# A nanobody interface on a helix-turn-helix protein

A loop glutamate, hydrogen-bonded by all three complementarity-determining regions (CDRs) of the starting nanobody, was the most distinctive residue of this site. The target was a helix-turn-helix protein from Chitinophaga sp. YR573, or possibly one domain of it.

Target sequence: MFVFMLQQDEQKIIKQFGRRIRTLRKERGWSISDLSHEGELDAGYLGKVERGKVNPGLIYITALARAFEMEIWDLLKY

Starting nanobody: QVQLQESGGGLVQAGGSLRLSCAASGTSVSINTMGWYRQAPGKEREFVATISSRGLISYADSVKGRFTISRDNAKNTVYLQMNSLKPEDTAVYYCAVWLSGRGGDRYWGQGTQVTVSS

Computed backbone of the complex, before any changes:
Amino acid sequence: MFVFMLQQDEQKIIKQFGRRIRTLRKERGWSISDLSHEGELDAGYLGKVERGKVNPGLIYITALARAFEMEIWDLLKY
Amino acid sequence: QVQLQESGGGLVQAGGSLRLSCAASGTSVSINTMGWYRQAPGKEREFVATISSRGLISYADSVKGRFTISRDNAKNTVYLQMNSLKPEDTAVYYCAVWLSGRGGDRYWGQGTQVTVSS
């Protein structure tokens, strides 16, 4: 039971992060390809991040923050 | 404090051109993503164009090939050259800045009216 609740919390966090990235990208009129170029990121993986299909690591999140010209902690405030 | 001052709006006949300017103070246009949005009466504010600090430029599909965003770092000013204007381009045009290092906050200017008559 508690393991199921932890998995649901993890899935919620991952999906919320993906939605935030998509929102920040779309505000700027950027495609997935544009953001991947700005952050020197793999576009295929970025698409999965936005759809909540993967849990990106800290270094990847750092590259996203740099691409958006934000601090990491501001990127994670949602 | 950050301020954005738009200018260059006005009344123009369809097919005409206008150049909008956005003079920034309290921040530099060179280190921030800058953009233009517009809002027609009764509609939501919509994306027009952006230019990133690294020079990436994006346009809304409705303006591609007719509008050009540019930046003059020495004058701390962003421009929107609008050619082949159509009545549907009538709106208040707003300059926007996403302040570098400031949590994705988007600052707006007061807007400048563009009216395109047939």

All structures and effects on binding were computed, not measured. Numbering runs sequentially along each chain rather than by an antibody scheme, and residues belong to the binder unless assigned to the target. Each variant was compared with the parent sequence, the best design up to that point.

In the starting model, Thr33, Ser53 and Gly101 engaged that glutamate, target Glu69. Tyr37, Phe47, Thr50 and Trp98 met the target between Glu27 and Gly29, while Arg54 and Leu56 reached target Glu38.

## CDR3 and CDR1 beside the acidic residues

The first variant changed serine 100 to threonine and arginine 106 to lysine. Ser100 had grazed target Glu69, and Arg106 had rested against target Glu27. With these edits, predicted binding came out weaker than for the parent sequence. Thr100 lay against target Glu69, but Lys106 scarcely reached target Glu27. The shorter lysine may have cost useful contact, although neither edit was tested alone.

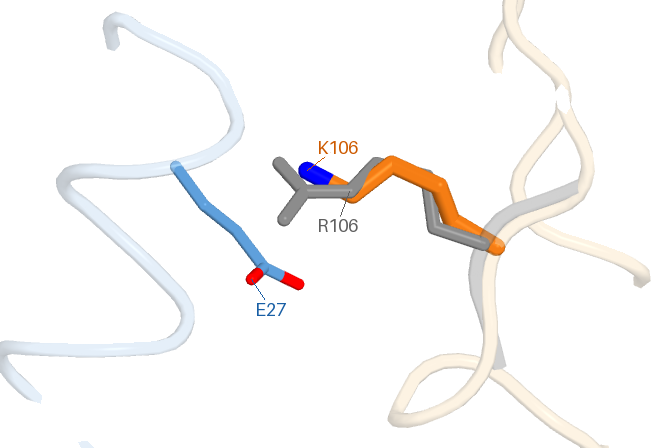
Arginine 106 to lysine beside target Glu27, with the old side chain gray, the new one orange and the target blue. Here and below, any dashes link polar atoms that lie close in one sampled model; the text counts only contacts that most of the models share.

Arginine 102, in marginal contact with target Asp74, was changed to isoleucine. Predicted affinity after this edit was reduced. Ile102 touched the aspartate just as lightly, so direct contacts did not explain the loss; removing a positive charge near an acidic surface might have.

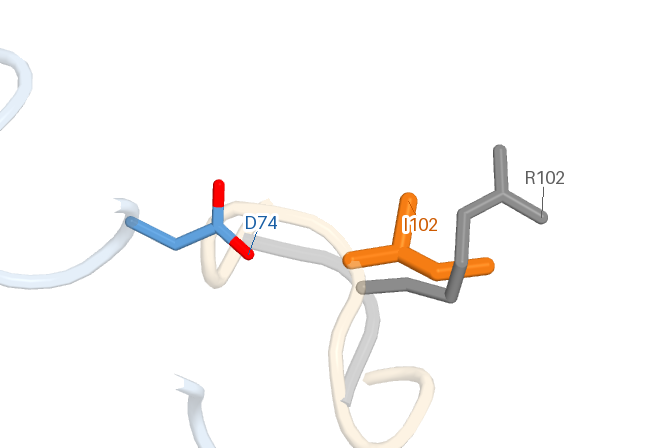
Arginine 102 to isoleucine beside target Asp74.

Another variant changed asparagine 32 to isoleucine and serine 100 to arginine, replacing two residues that only brushed target Glu69. This binder was predicted to bind more strongly and became the parent sequence. Ile32 remained in light contact, while Arg100 lay against target Glu69 and formed a salt bridge with target Glu71. Trp98 lost its hydrogen bond to target Glu27. The longer arginine plausibly helped, but the comparison could not separate the edits.

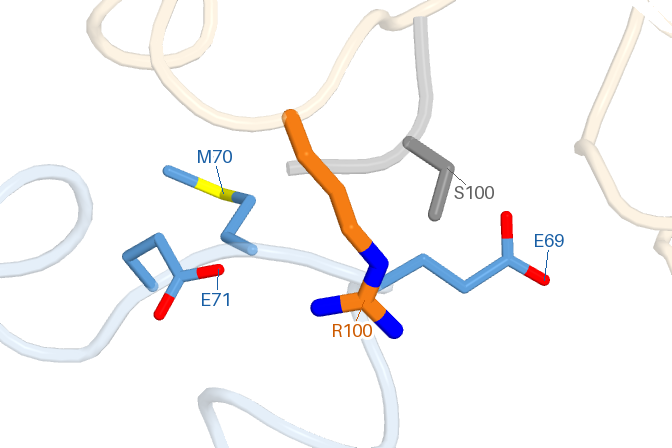
Serine 100 to arginine with target Glu69, Met70 and Glu71.

Glycine 101 to phenylalanine was paired with glycine 103 to serine. Gly101 had skimmed target Glu71 and Asp74, and the Gly103 backbone had hydrogen-bonded to target Arg20 and Asp74. The substitutions reduced predicted affinity. Both hydrogen bonds disappeared, and Phe101 hardly touched target Glu71. Side chains at either position may have disturbed a loop shape that glycine allowed.

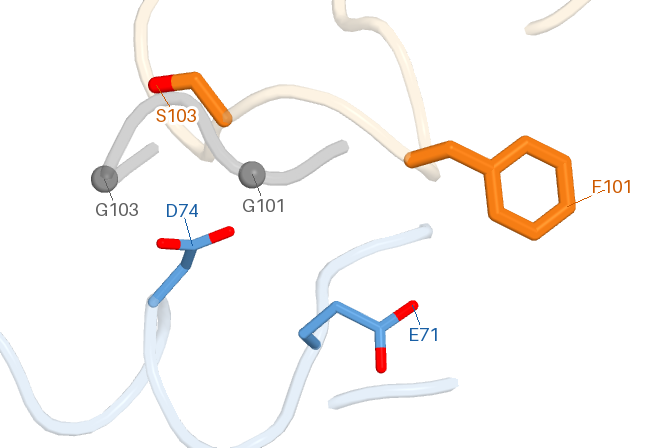
Glycine 101 to phenylalanine and glycine 103 to serine near target Glu71 and Asp74, with the old binder overlaid on the new pose.

Arginine 100 to proline replaced the side chain that engaged target Glu69 and Glu71. With this edit, modelled binding came out about equal, and the parent sequence was kept. Pro100 made only glancing contact with target Glu69 and Asp74. Either the salt bridge mattered little, or proline compensated by stiffening the loop.

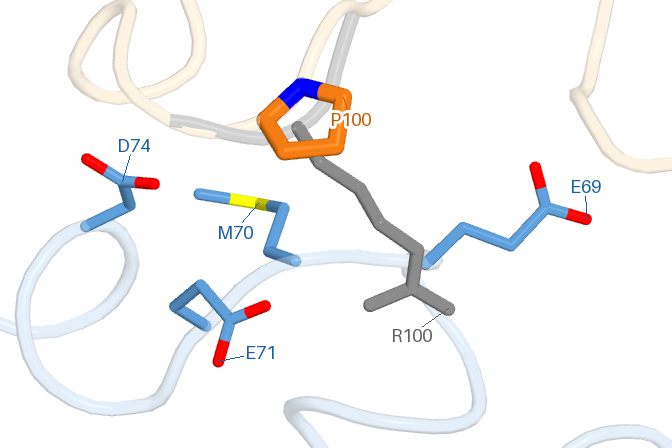
Arginine 100 to proline with target Glu69, Met70, Glu71 and Asp74.

Serine 28, a CDR1 residue without lasting target contact, was changed to isoleucine. Predicted affinity was essentially unchanged, and the edit was not retained. Ile28 also found no steady partner, consistent with a position outside the interface.

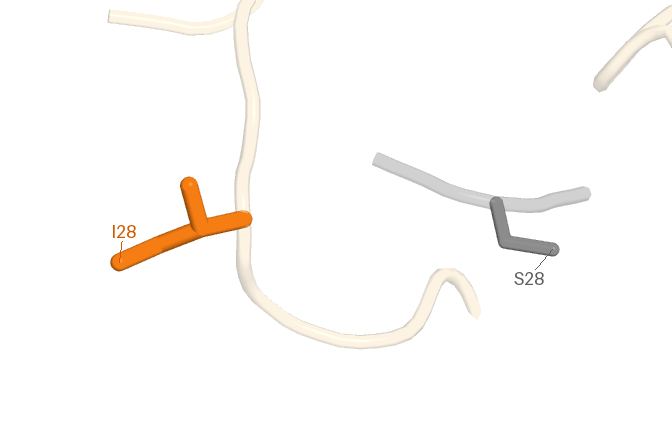
Serine 28 to isoleucine, with the old binder overlaid on the new pose and no target residue near enough to draw.

## CDR2 and its neighboring loops

Threonine 50 in CDR2 was changed to serine. Thr50 had packed against target Arg28 and hydrogen-bonded to its backbone. This binder was predicted to bind more weakly than the parent sequence. Ser50 kept the hydrogen bond but lost the packing, suggesting that the threonine methyl group filled useful space.

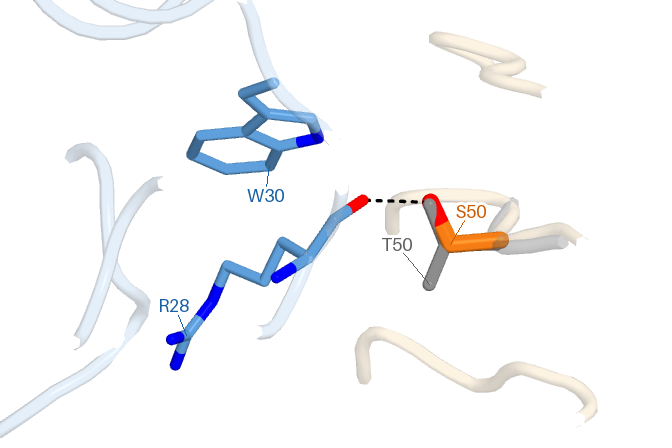
Threonine 50 to serine beside target Arg28 and Trp30.

Threonine 50 to arginine was combined with leucine 56 to phenylalanine. Thr50 had held target Arg28, and Leu56 had nestled against target Trp30, Asp34 and Glu38. The substitutions greatly reduced predicted affinity. The binder could not be placed reliably, leaving its contacts unknown. Crowding by either larger residue, or repulsion between Arg50 and target Arg28, was a possible cause.

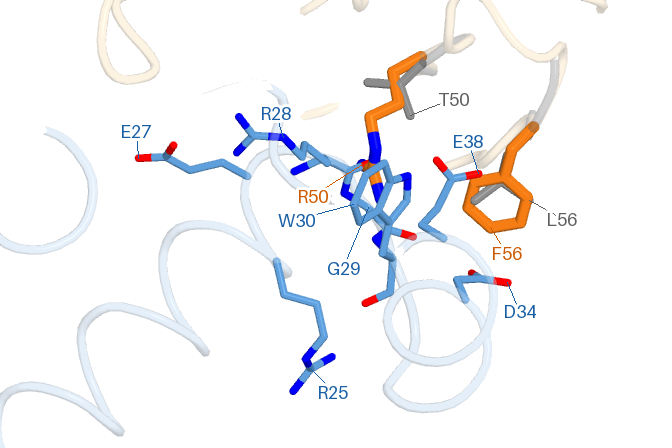
Threonine 50 to arginine and leucine 56 to phenylalanine, overlaid on the earlier pose near target Arg28, Trp30, Asp34 and Glu38.

The next variant changed threonine 33 to valine and arginine 100 to aspartate. Thr33 had hydrogen-bonded to target Glu69 through backbone and side chain, and Arg100 had paired with target Glu71. Predicted binding came out about equal, so the parent sequence stayed. Val33 made only faint contacts, and Asp100 lay against target Glu71, close to its like charge and that of target Asp74. New backbone hydrogen bonds, from Ser53 to target Glu69 and Arg102 to target Asp74, may have offset these costs.

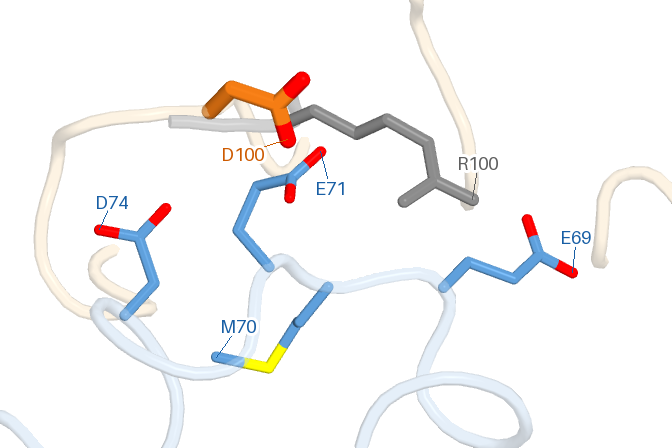
Arginine 100 to aspartate with target Glu69, Met70, Glu71 and Asp74.

Serine 53 to arginine was tested with glycine 103 to serine. Ser53 had hydrogen-bonded to target Glu69, and Gly103 to target Arg20 and Asp74. Computed affinity after these edits was sharply reduced. Arg53 formed a salt bridge with target Glu69, while Ser103 kept only the bond to target Asp74. Both variants carrying Ser103 lost the bond to target Arg20, which implicated that edit without isolating it.

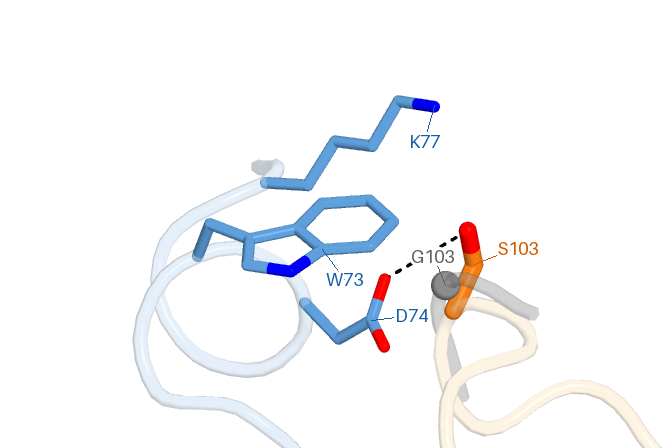
Glycine 103 to serine near target Trp73, Asp74 and Lys77.

Serine 58 in CDR2, loosely touching target Arg28, Gly29, Trp30 and Asp34, was changed to alanine. This binder was predicted to bind more strongly and became the parent sequence, retaining Ile32 and Arg100. Ala58 packed against target Gly29. A methyl group probably suited the flat glycine surface better than a hydroxyl with no hydrogen bond to the target.

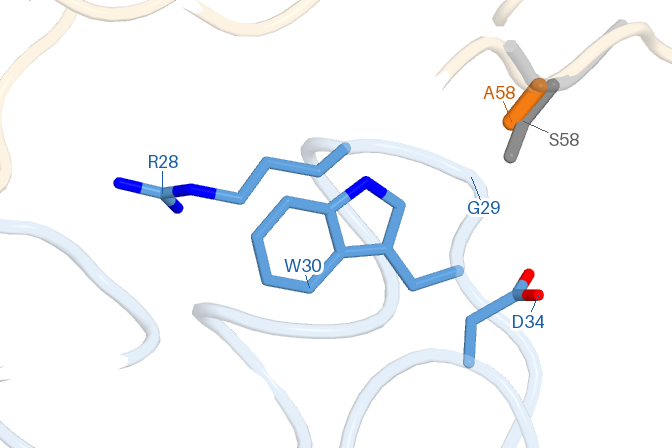
Serine 58 to alanine with target Arg28, Gly29, Trp30 and Asp34.

Arginine 54 to isoleucine was paired with alanine 58 to isoleucine. Arg54 had formed salt bridges with target Glu38 and Glu69 and a hydrogen bond to the backbone of target Arg66; Ala58 had rested on target Gly29. The substitutions greatly reduced predicted affinity, and no dependable arrangement of the complex emerged. Loss of the arginine network, excess bulk at position 58, or both could have been responsible.

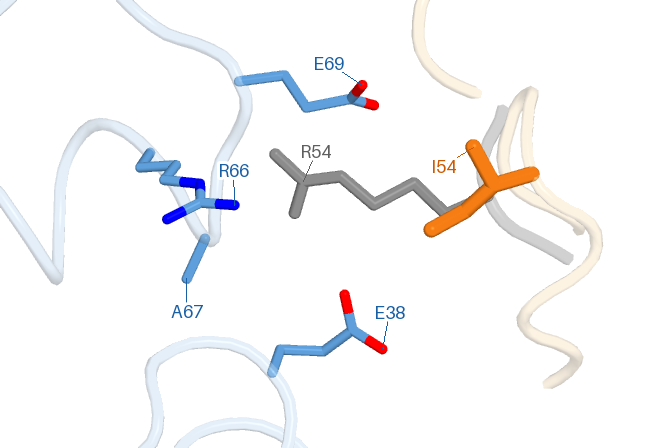
Arginine 54 to isoleucine, overlaid on the earlier pose near target Glu38, Arg66, Ala67 and Glu69.

Serine 52, which just reached target Trp30, was changed to phenylalanine. With this edit, modelled binding came out far weaker. Phe52 pressed against target Trp30, Glu38 and Glu69, and Thr33 gained a hydrogen bond to target Glu69. However, Ile32 and Arg54 no longer packed against that glutamate, and Arg54 lost its bond to target Arg66. The ring appeared to gain contacts by displacing more valuable ones.

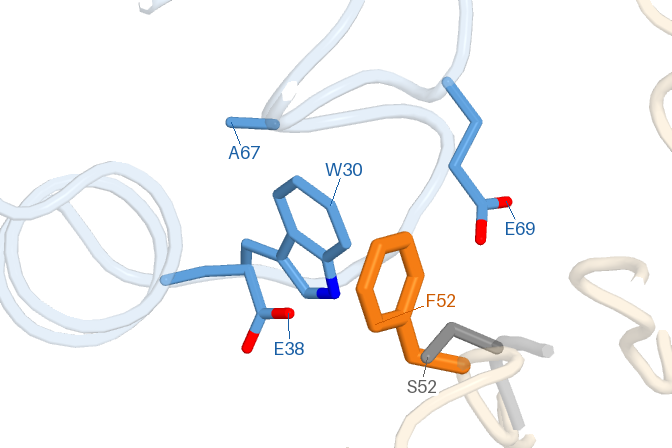
Serine 52 to phenylalanine among target Trp30, Glu38, Ala67 and Glu69.

Arginine 54, the link to target Glu38, Arg66 and Glu69, was changed to histidine. Predicted affinity afterward was reduced. His54 kept only the packing against target Glu69. Shorter and mostly uncharged, histidine probably could not span the acidic partners.

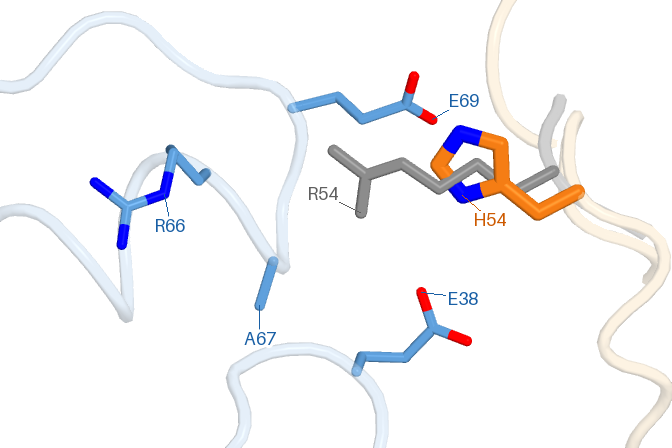
Arginine 54 to histidine near target Glu38, Arg66, Ala67 and Glu69.

## The surfaces around target Arg28 and Glu69

Tryptophan 98 in CDR3, which lay across target Glu27 and Arg28, was changed to glutamine. This binder was predicted to bind more weakly than the parent sequence. Gln98 hydrogen-bonded to target Arg28, but this apparently did not replace the broad contact of the indole ring.

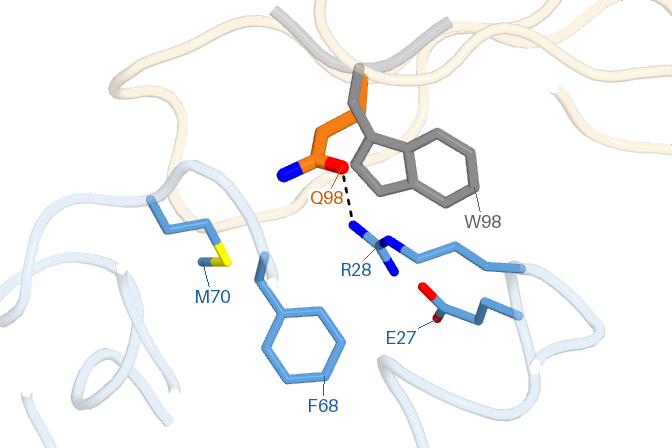
Tryptophan 98 to glutamine with target Glu27, Arg28, Phe68 and Met70.

Arginine 100, now salt-bridged to target Glu69, was returned to serine. The substitution reduced predicted affinity. Ser100 had no persistent target contact, suggesting that arginine had contributed to the earlier gain. Charge alone was an unlikely explanation, since proline had been tolerated, as had aspartate alongside Val33.

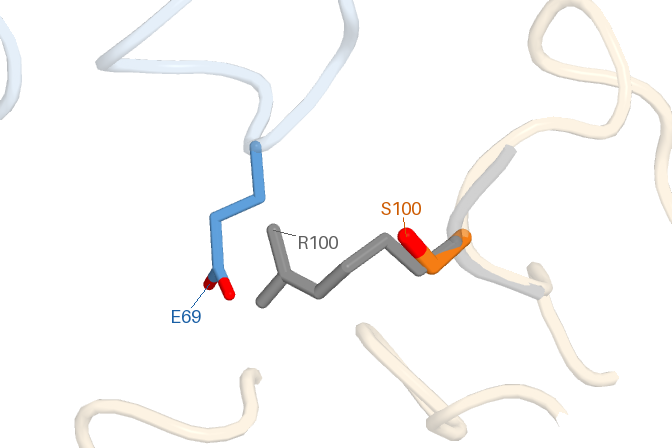
Arginine 100 to serine beside target Glu69.

Serine 53 to valine and arginine 100 to tyrosine replaced two polar partners of target Glu69. With these edits, predicted binding came out weaker. Val53 only grazed that glutamate, while Tyr100 covered target Glu69, Met70 and Glu71. Thr33 and Ser52 gained hydrogen bonds, but Ile32 lost its packing and Arg54 lost its links to target Glu38 and Arg66. Those losses, attributable to either edit, may have outweighed the gains.

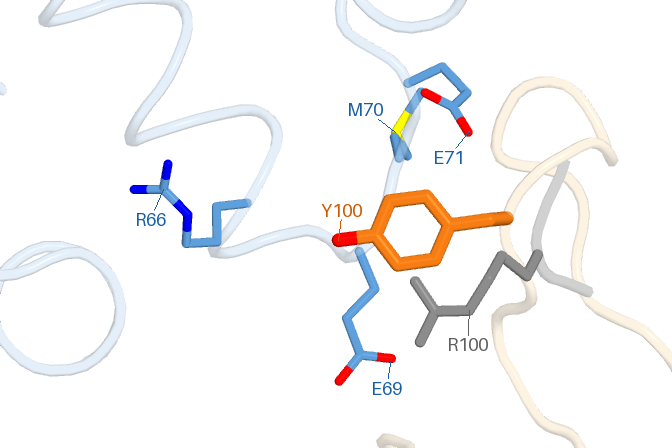
Arginine 100 to tyrosine with target Arg66, Glu69, Met70 and Glu71.

Threonine 50 to glutamine was combined with glycine 101 to tyrosine. Thr50 had held target Arg28, and Gly101 had brushed target Asp74. Predicted affinity after these edits was greatly reduced. The placement was too uncertain to assign contacts, although either larger residue might have lacked room.

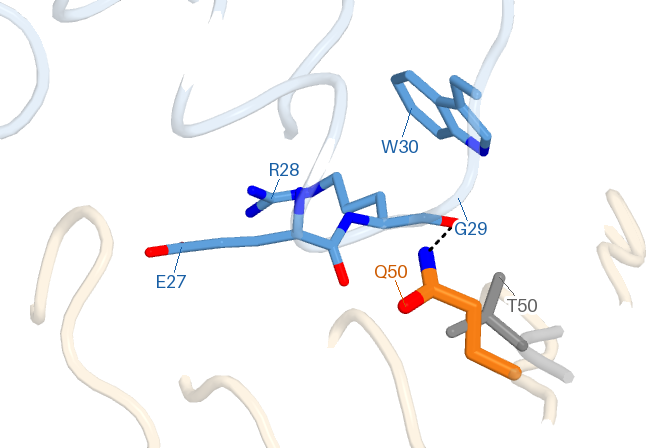
Threonine 50 to glutamine, overlaid on the earlier pose near target Glu27, Arg28, Gly29 and Trp30.

## The whole interface

The best design carried asparagine 32 to isoleucine, serine 58 to alanine and serine 100 to arginine. It was predicted to bind more strongly than the starting nanobody, through a confidently modelled interface.

Final sequence: QVQLQESGGGLVQAGGSLRLSCAASGTSVSIITMGWYRQAPGKEREFVATISSRGLIAYADSVKGRFTISRDNAKNTVYLQMNSLKPEDTAVYYCAVWLRGRGGDRYWGQGTQVTVSS

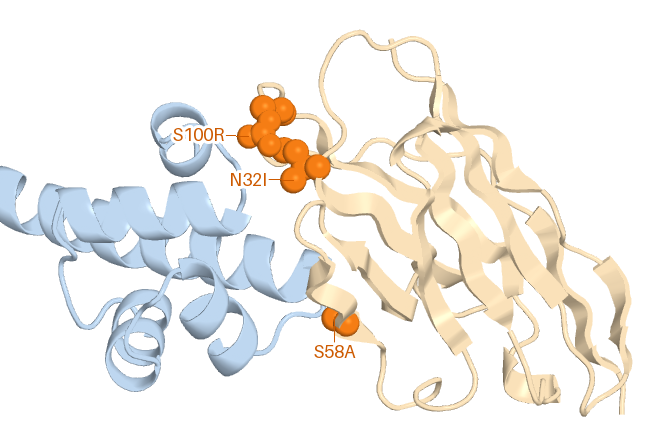
The final complex, with the target pale blue, the binder pale orange and the side chains that differ from the start as orange spheres.

Along the target stretch from Glu27 to Trp30, the predictions favored a close fit: threonine at 50 for both hydrogen bonding and packing, a small nonpolar alanine at 58 and a broad aromatic ring at 98. Tyr37, Phe47, Leu56 and Arg106 also contacted this stretch but were never tested individually.

On the acidic surface, the predictions favored a long, positive arginine at 54 to bridge target Glu38 and Glu69, with Ile32, Ser53 and Arg100 gathered around the latter. Position 100 accepted varied chemistry, although arginine outperformed serine. The predictions also favored a small residue at 52, arginine at 102 and, on evidence from paired edits only, glycine at 101 and 103. They argued against adding bulk within CDR2 or at those glycines, and against new contacts made at the expense of the Arg54 network.